The starting design is a nanobody of 125 residues, modelled against a DUF3006 domain-containing protein from Coriobacteriales. All structures and outcomes here are computer predictions, reflecting a model's view of the interface rather than measurements.

Target sequence: MRGIVDRIEEGYAVVEHDDLTFSDIPLRELSPEIAQGDCIHLVDGRWTIDRNRTESRKRHITEKMRQLFRES

Starting nanobody: QVQLVETGGGLVQAGGSLRLSCAASGRIDGKLFFAWFRQAPGTEREFVALILRDGYADYADSVKGRFVISRDNDKNMAYLQMNSLKSEDTAIYYCGALELPSLSSLLSRGYLIYWGQGTQVTVSS

Co-folded model of the target and the binder:
């Protein structure tokens, strides 16, 4: 099961999943460094930051945004 | 559905500062990511800066250390603080935005691109 952190609230993170549903995950169940935009997945029953997916997603959006005017 | 309007352009002396604003309005159904581009007469439009929803920013080498991009998610605003301006910064500055339908729907599920009309920045020597 995977998700992306949409925002951090008091005591929990709002996470959007691949099926576009949302979960409120208590911060105590997440890495203390969790932040908005982090991709997370379950590893052995524990929510873990997927650093490769987080970086890949960031790079993909960044590359597209750097080239916006070339497609207009 | 989304309109972008730039403000804050003008005439400024070399070494001076300006702050550009980009207001997004209209029907905003997805997640917006903002960028600034610029174009001087006789040149291609070039990338200046971008900002993701979490505040992560990236810059063209020519402006790094002098320009700072920021955003206000509640107001759907983006800003470009331009410091230590040089004559080569003279250009029309355009706000652009990428709209994704959701965080999980990278570019593969479709996206929309919006442009503002531009605001002139002129740096005099």
């Amino acid at each position: 099961m995977r998700g992306i952190v949409d925002r951090i609230e008091e005591g929990y993170a709002v996470v959007e999943h691949d099926d576009l549903t949302f979960s409120d995950i208590p911060l105590r169940e997440l890495s203390p460094e969790i932040a908005q935009g982090d991709c997370i997945h379950l590893v052995d029953g524990r929510w873990t930051i997927d650093r490769n997916r987080t970086e890949s997603r960031k790079r993909h959006i960044t590359e597209k945004m750097r080239q916006l005017f070339r497609e207009s | 559905q989304v309109q972008l309007v730039e403000t804050g352009g003008g005439l400024v002396q070399a070494g001076g500062s300006l702050r550009l604003s980009c207001a997004a309005s209209g029907r905003i159904d997805g997640k917006l990511f903002f960028a600034w581009f610029r174009q001087a007469p006789g040149t291609e439009r070039e990338f200046v800066a971008l900002i993701l929803r979490d505040g992560y920013a990236d810059y063209a080498d020519s402006v790094k250390g002098r320009f700072v991009i920021s955003r206000d998610n509640d107001k759907n605003m983006a800003y470009l603080q331009m410091n230590s301006l040089k004559s080569e910064d003279t250009a029309i500055y355009y706000c652009g935005a990428l709209e994704l339908p959701s965080l999980s729907s990278l570019l593969s599920r479709g996206y929309l691109i919006y442009w503002g009309q531009g605001t002139q920045v002129t740096v005099s020597s």

Residues are numbered sequentially along each chain, not by an antibody scheme. The nanobody lies mainly against a helical stretch of the target, covering hydrophobic I61, M65, L68 and F69 with its own F33, L50, L98 and I113 and framework residues F37 and W115. Binder D58 forms a salt bridge with target R66. On a neighboring target strand, D6 pairs with binder K31 and R53, while L103 in CDR3 rests against target I4 and D6. Each design is compared with its parent, the best design so far.

Problem: What does R53Q, in CDR2, do to predicted binding?

Solution: The design ranks about level with the parent, which stays. Arginine makes a salt bridge with target D6 and a backbone hydrogen bond to target Q36, whereas neutral glutamine only grazes Q36. Those polar contacts appear dispensable in this setting.

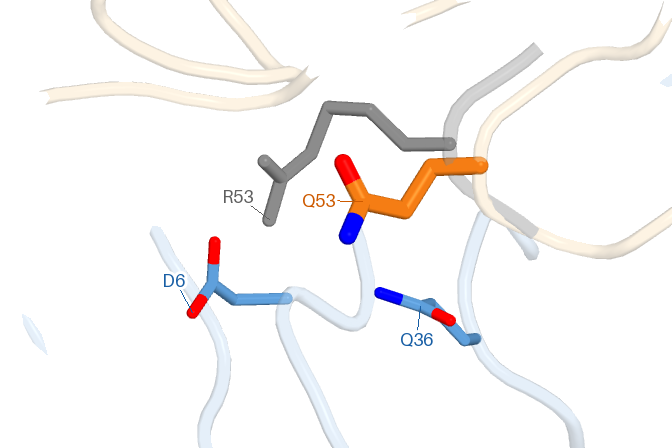
R53Q is shown with the old side chain in gray, the new one in orange, and target D6 and Q36 in blue. Throughout, dashed lines are the polar contacts of just the one model drawn; some don't hold up in repeat predictions, and the text doesn't count them.

Problem: How does L50H/G96I/L107Q compare with the parent?

Solution: It ranks far lower, and no reliable bound arrangement emerges. In the parent, L50 packs against target T62 and M65, L107 meets target K64, and G96 has no lasting contact. Making the leucines polar may spoil their packing, and isoleucine may crowd the base of CDR3, but the effects cannot be separated.

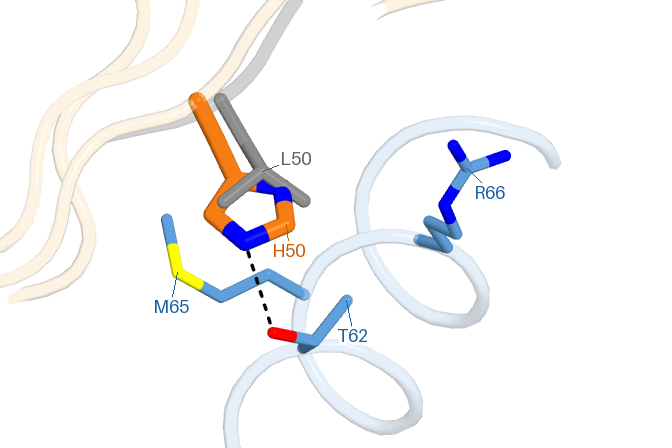
L50H is shown with target T62, M65 and R66.

Problem: What follows from Y59F/L103I/Y111I?

Solution: The modelled interaction gets weaker. L103 packs against target I4 and D6, and its backbone hydrogen-bonds to target E16 and R57; isoleucine trades all this for target I61. Binder F59 loses a backbone hydrogen bond to target R66, while I111 gains contact with target L68. Isoleucine branches close to the backbone and may fit poorly at 103, though that mutation is not tested alone.

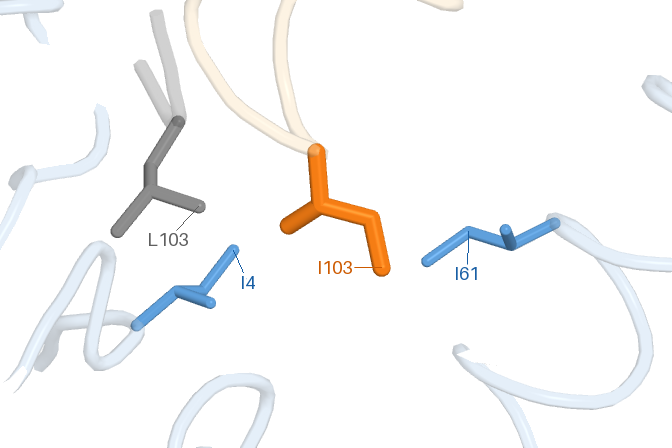
L103I is shown with target I4 and I61, the parent overlaid on the new pose.

Problem: Where does D54E/Y59N/L98W rank?

Solution: It ranks lower than the parent. Binder E54 keeps target Q36, adds G37 and forms a salt bridge with R57. Tryptophan at 98 spreads from target M65 onto I61, K64, L68 and F69, while binder N59 loses the backbone bond to target R66. The contacts mostly grow, so they do not explain the decline.

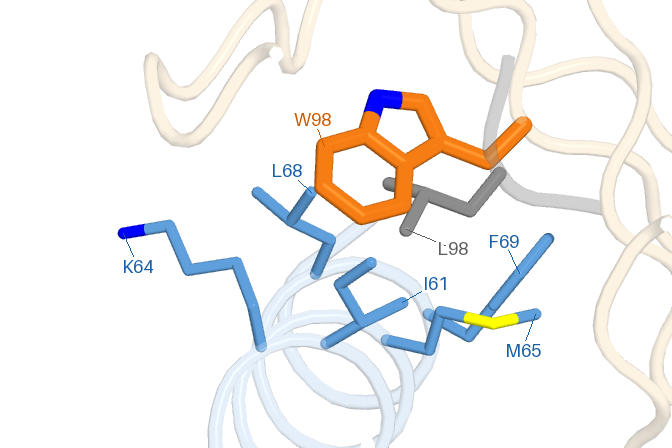
L98W is shown with target I61, K64, M65, L68 and F69.

Problem: What is the effect of Y59F alone?

Solution: The predicted effect is neutral, and the parent is retained. Removing the hydroxyl leaves this CDR2 residue just brushing target R66, without its backbone hydrogen bond. That bond seems to matter little, which points to L103I, Y111I or the combination as the source of the earlier decline.

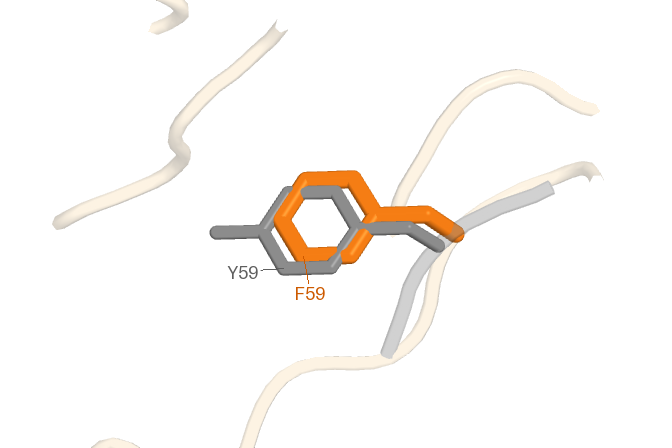
Y59F is shown with no target residue near enough to draw.

Problem: How does F33T/I51F/L98F fare?

Solution: It is predicted to diminish binding sharply, and the nanobody cannot be placed with confidence. In the parent, F33 covers target I61 and M65, L98 also meets M65, and I51 has no steady contact. Removing a ring at 33 while adding rings elsewhere plausibly distorts the surface that receives the helix.

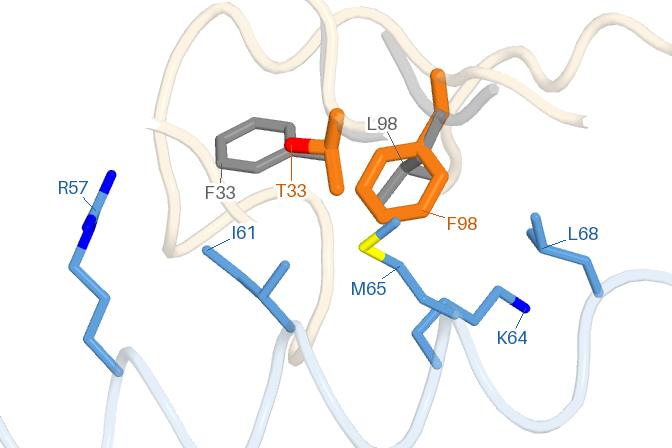
L98F and F33T are overlaid on the parent's pose near target I61, K64, M65 and L68.

Problem: What happens with L98M, in CDR3?

Solution: The modelled interaction gets stronger, and this design becomes the parent. Leucine reaches only target M65, whereas methionine also reaches L68 and F69. Elsewhere, binder L50 gains target R66, and binder S104 hydrogen-bonds to target D6. A flexible, unbranched chain probably follows this hydrophobic patch well. Tryptophan reaches these residues too, so its design may have suffered from bulk or from the accompanying mutations.

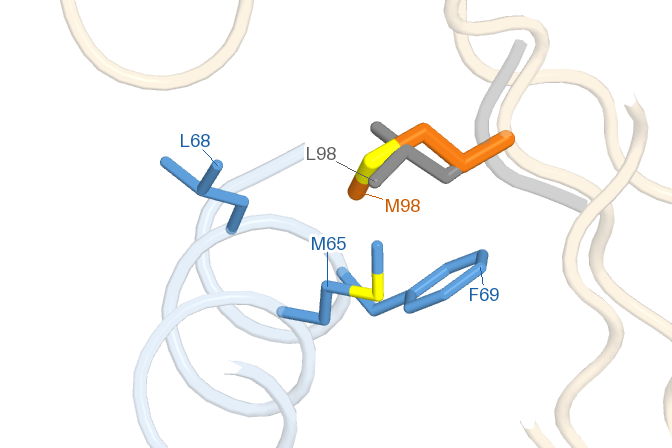
L98M is shown with target M65, L68 and F69, the earlier binder overlaid on the new pose.

Problem: With M98 in place, what does K31P/F33Y/L112K do?

Solution: It is predicted to boost binding, and all three mutations carry forward. Y33, in CDR1, keeps the ring against target M65 and adds a hydrogen bond to target Q36, which also bonds to the backbone of binder L100. K31 has no steady contact in this parent, proline only skims Q36, and position 112 has no lasting partner either way. Binder L103 also gains packing against target I4 and D6. The tyrosine hydroxyl is an attractive explanation, but no design isolates it.

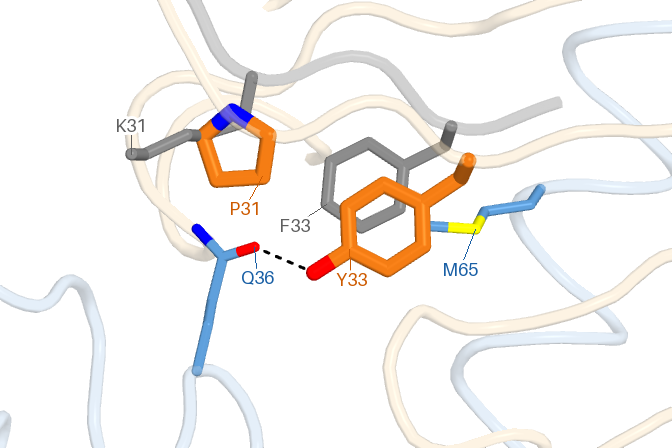
F33Y and K31P are shown with target Q36 and M65.

Problem: How does the CDR3 combination G96Y/P101I/L103Y rank?

Solution: It falls far below the parent, with no dependable placement on the target. In the parent, L103 packs against target I4, D6 and I61 and bonds backbone to backbone with D6. G96 lightly touches target F69, and P101 target R7 and Q36. Adding large rings and removing proline's constraint may disrupt the loop shape behind these contacts.

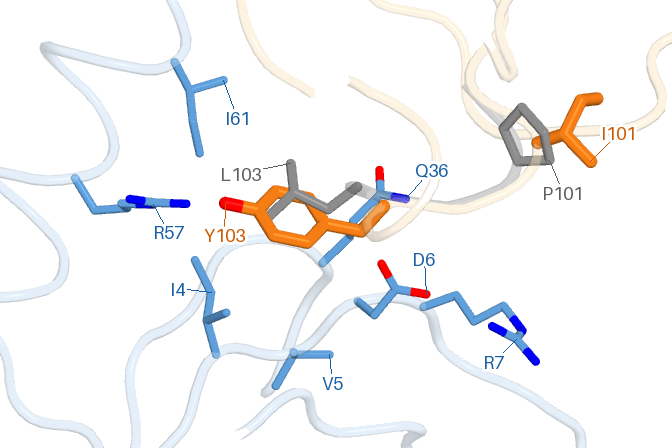
L103Y and P101I are overlaid on the parent's pose near target I4, D6, R7, Q36 and I61.

Problem: What is the predicted effect of L106F?

Solution: The predicted effect is negative. Leucine sits against target M65, while phenylalanine meets L68 instead. Nearby contacts rearrange: despite some gains, binder L100 loses its bond to target Q36, and binder L103 leaves target I4. The larger ring seems to unsettle the rest of CDR3.

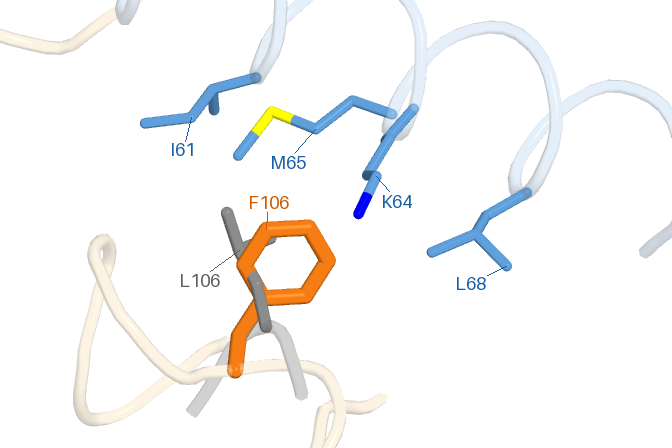
L106F is shown with target I61, K64, M65 and L68.

Problem: What comes of D54Y/Y59W/L103R?

Solution: The modelled interaction gets much weaker, and the nanobody shifts. Arginine at 103 abandons target I4, D6 and I61 for a salt bridge with D24. Tyrosine at 54 exchanges a salt bridge with target K58 for packing against target I8, A35 and Q36, while binder position 59 stays marginal. Losing the leucine anchor is a plausible cause, although the other mutations may contribute.

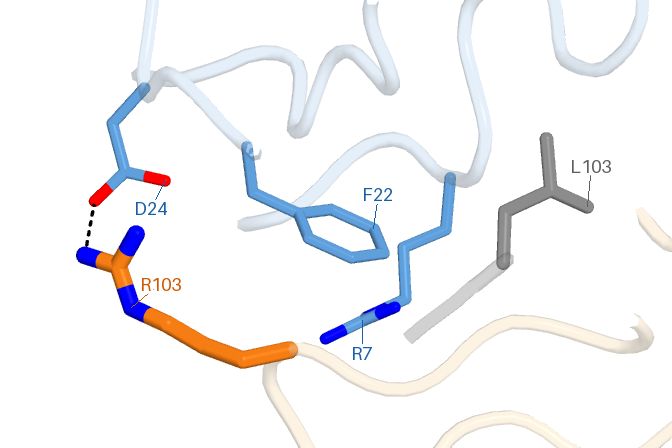
L103R is shown with target R7, F22 and D24, the parent overlaid on the new pose.

Problem: How does L50M/Y56V/M98F affect the modelled interaction?

Solution: The predicted effect is strongly negative, and the nanobody's position becomes uncertain. In the parent's CDR2, L50 covers target T62, M65 and F69, and Y56 stretches along target E55, K58, R59 and T62. Binder M98 meets target M65, L68 and F69. Valine is probably too short to stand in for tyrosine, and a rigid ring at 98 may fit less readily than methionine. Every design with an aromatic residue at 98 ranks lower, but each carries other mutations too.

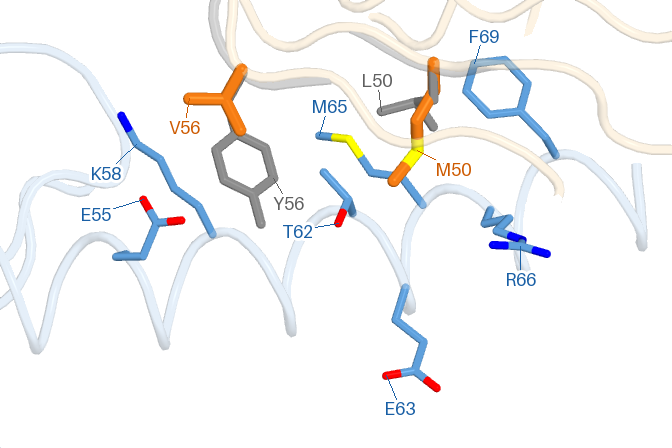
L50M and Y56V are overlaid on the parent's pose near target E55, K58, T62, M65 and F69.

Problem: Where does I113Y, near the end of CDR3, place the design?

Solution: It ranks far lower. Isoleucine lies against target L68, F69 and S72; tyrosine keeps F69 and hydrogen-bonds to S72 but gives up L68. The binder moves, breaking the bond between its Y33 and target Q36 and drawing its L50 away from target F69. The ring is probably too large for this site.

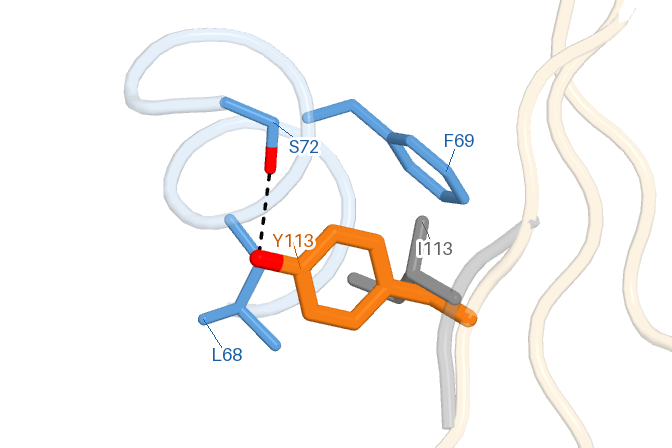
I113Y is shown with target L68, F69 and S72, the parent overlaid on the new pose.

Problem: What does S102N, in CDR3, do?

Solution: This mutation is predicted to diminish binding. Serine rests against target R7, whereas asparagine meets target D6, and the neighboring binder L103 loses contact with target I4. The longer side chain may nudge that leucine out of place on the strand.

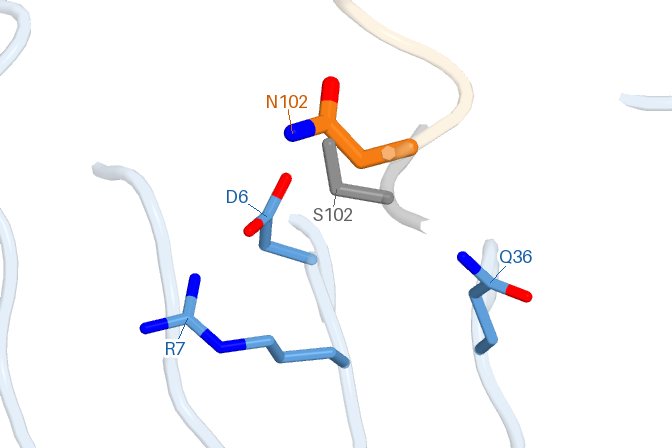
S102N is shown with target D6, R7 and Q36.

Problem: How does S105G, further along the same loop, compare?

Solution: The design ranks higher and becomes the parent. Neither serine nor glycine makes lasting contact with the target. Nearby, binder L103 gains target Q36, and binder S102 loses target R7. These small changes do not clearly explain the result, though glycine's backbone freedom may let the loop settle with less strain.

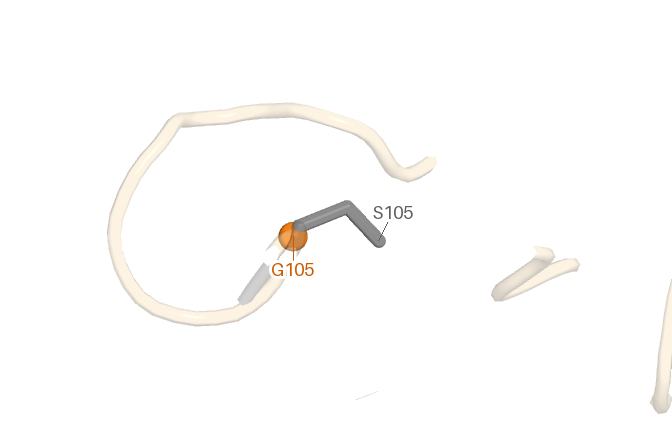
S105G is shown with no target residue close enough to include.

Problem: What does R53Q do in the present parent?

Solution: The modelled interaction gets far weaker, so arginine stays. R53 has no persistent target contact here, but glutamine packs against target Q36, and the nanobody changes position. Binder Y33 and L100 lose their hydrogen bonds to Q36, and binder L50 leaves target F69. Some starting contacts return, including the backbone bond from binder L103 to target E16. The same mutation is neutral in the starting design, perhaps because positions 33 and 100 there have no bonds to Q36 to lose.

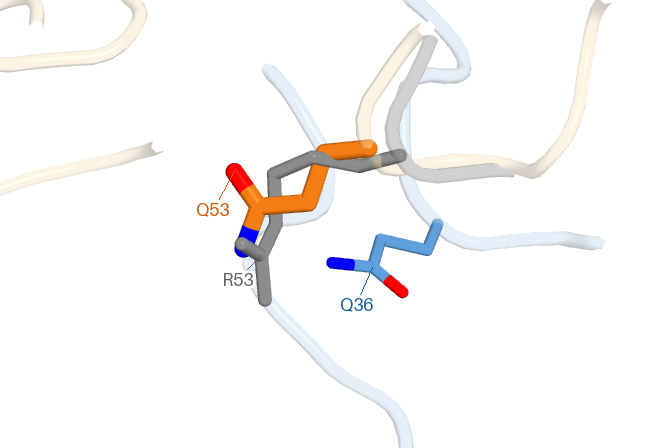
R53Q is shown with target Q36, the parent overlaid on the new pose.

The best design overall is K31P/F33Y/L98M/S105G/L112K. It ranks far higher than the starting nanobody, and its interface is predicted with confidence.

Final nanobody: QVQLVETGGGLVQAGGSLRLSCAASGRIDGPLYFAWFRQAPGTEREFVALILRDGYADYADSVKGRFVISRDNDKNMAYLQMNSLKSEDTAIYYCGAMELPSLSGLLSRGYKIYWGQGTQVTVSS

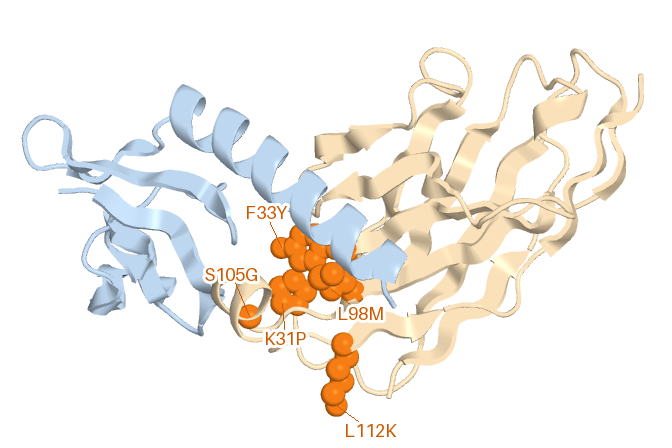
The final complex is shown with the target in pale blue, the binder in pale orange, and side chains that differ from the start as orange spheres.

The predictions favor a binder that covers target M65, L68 and F69 with closely fitting hydrophobic side chains: flexible methionine at 98 and aliphatic L50, L106 and I113, supported by framework F37 and W115. Along the helix's polar edge, binder D54 and D58 pair with target K58 and R66, and binder Y56 supplies a broad ring.

Beside the helix, the favored design keeps leucine at 103 against target I4 and I61, with the backbones of binder 103 and 104 bonded to target D6. Tyrosine at 33 and the backbone of binder L100 hold target Q36. Small residues suit CDR3 at 102 and 105, and arginine is preferred to glutamine at 53 despite having no steady contact.

The predictions argue against aromatic rings at 106 and 113 and, less certainly because other mutations come along, against rings at 98, bulk at 96 or replacing L50 or L103. Extra contacts alone do not ensure a higher rank, particularly when they disturb the binder's hold on target I4, Q36 or F69.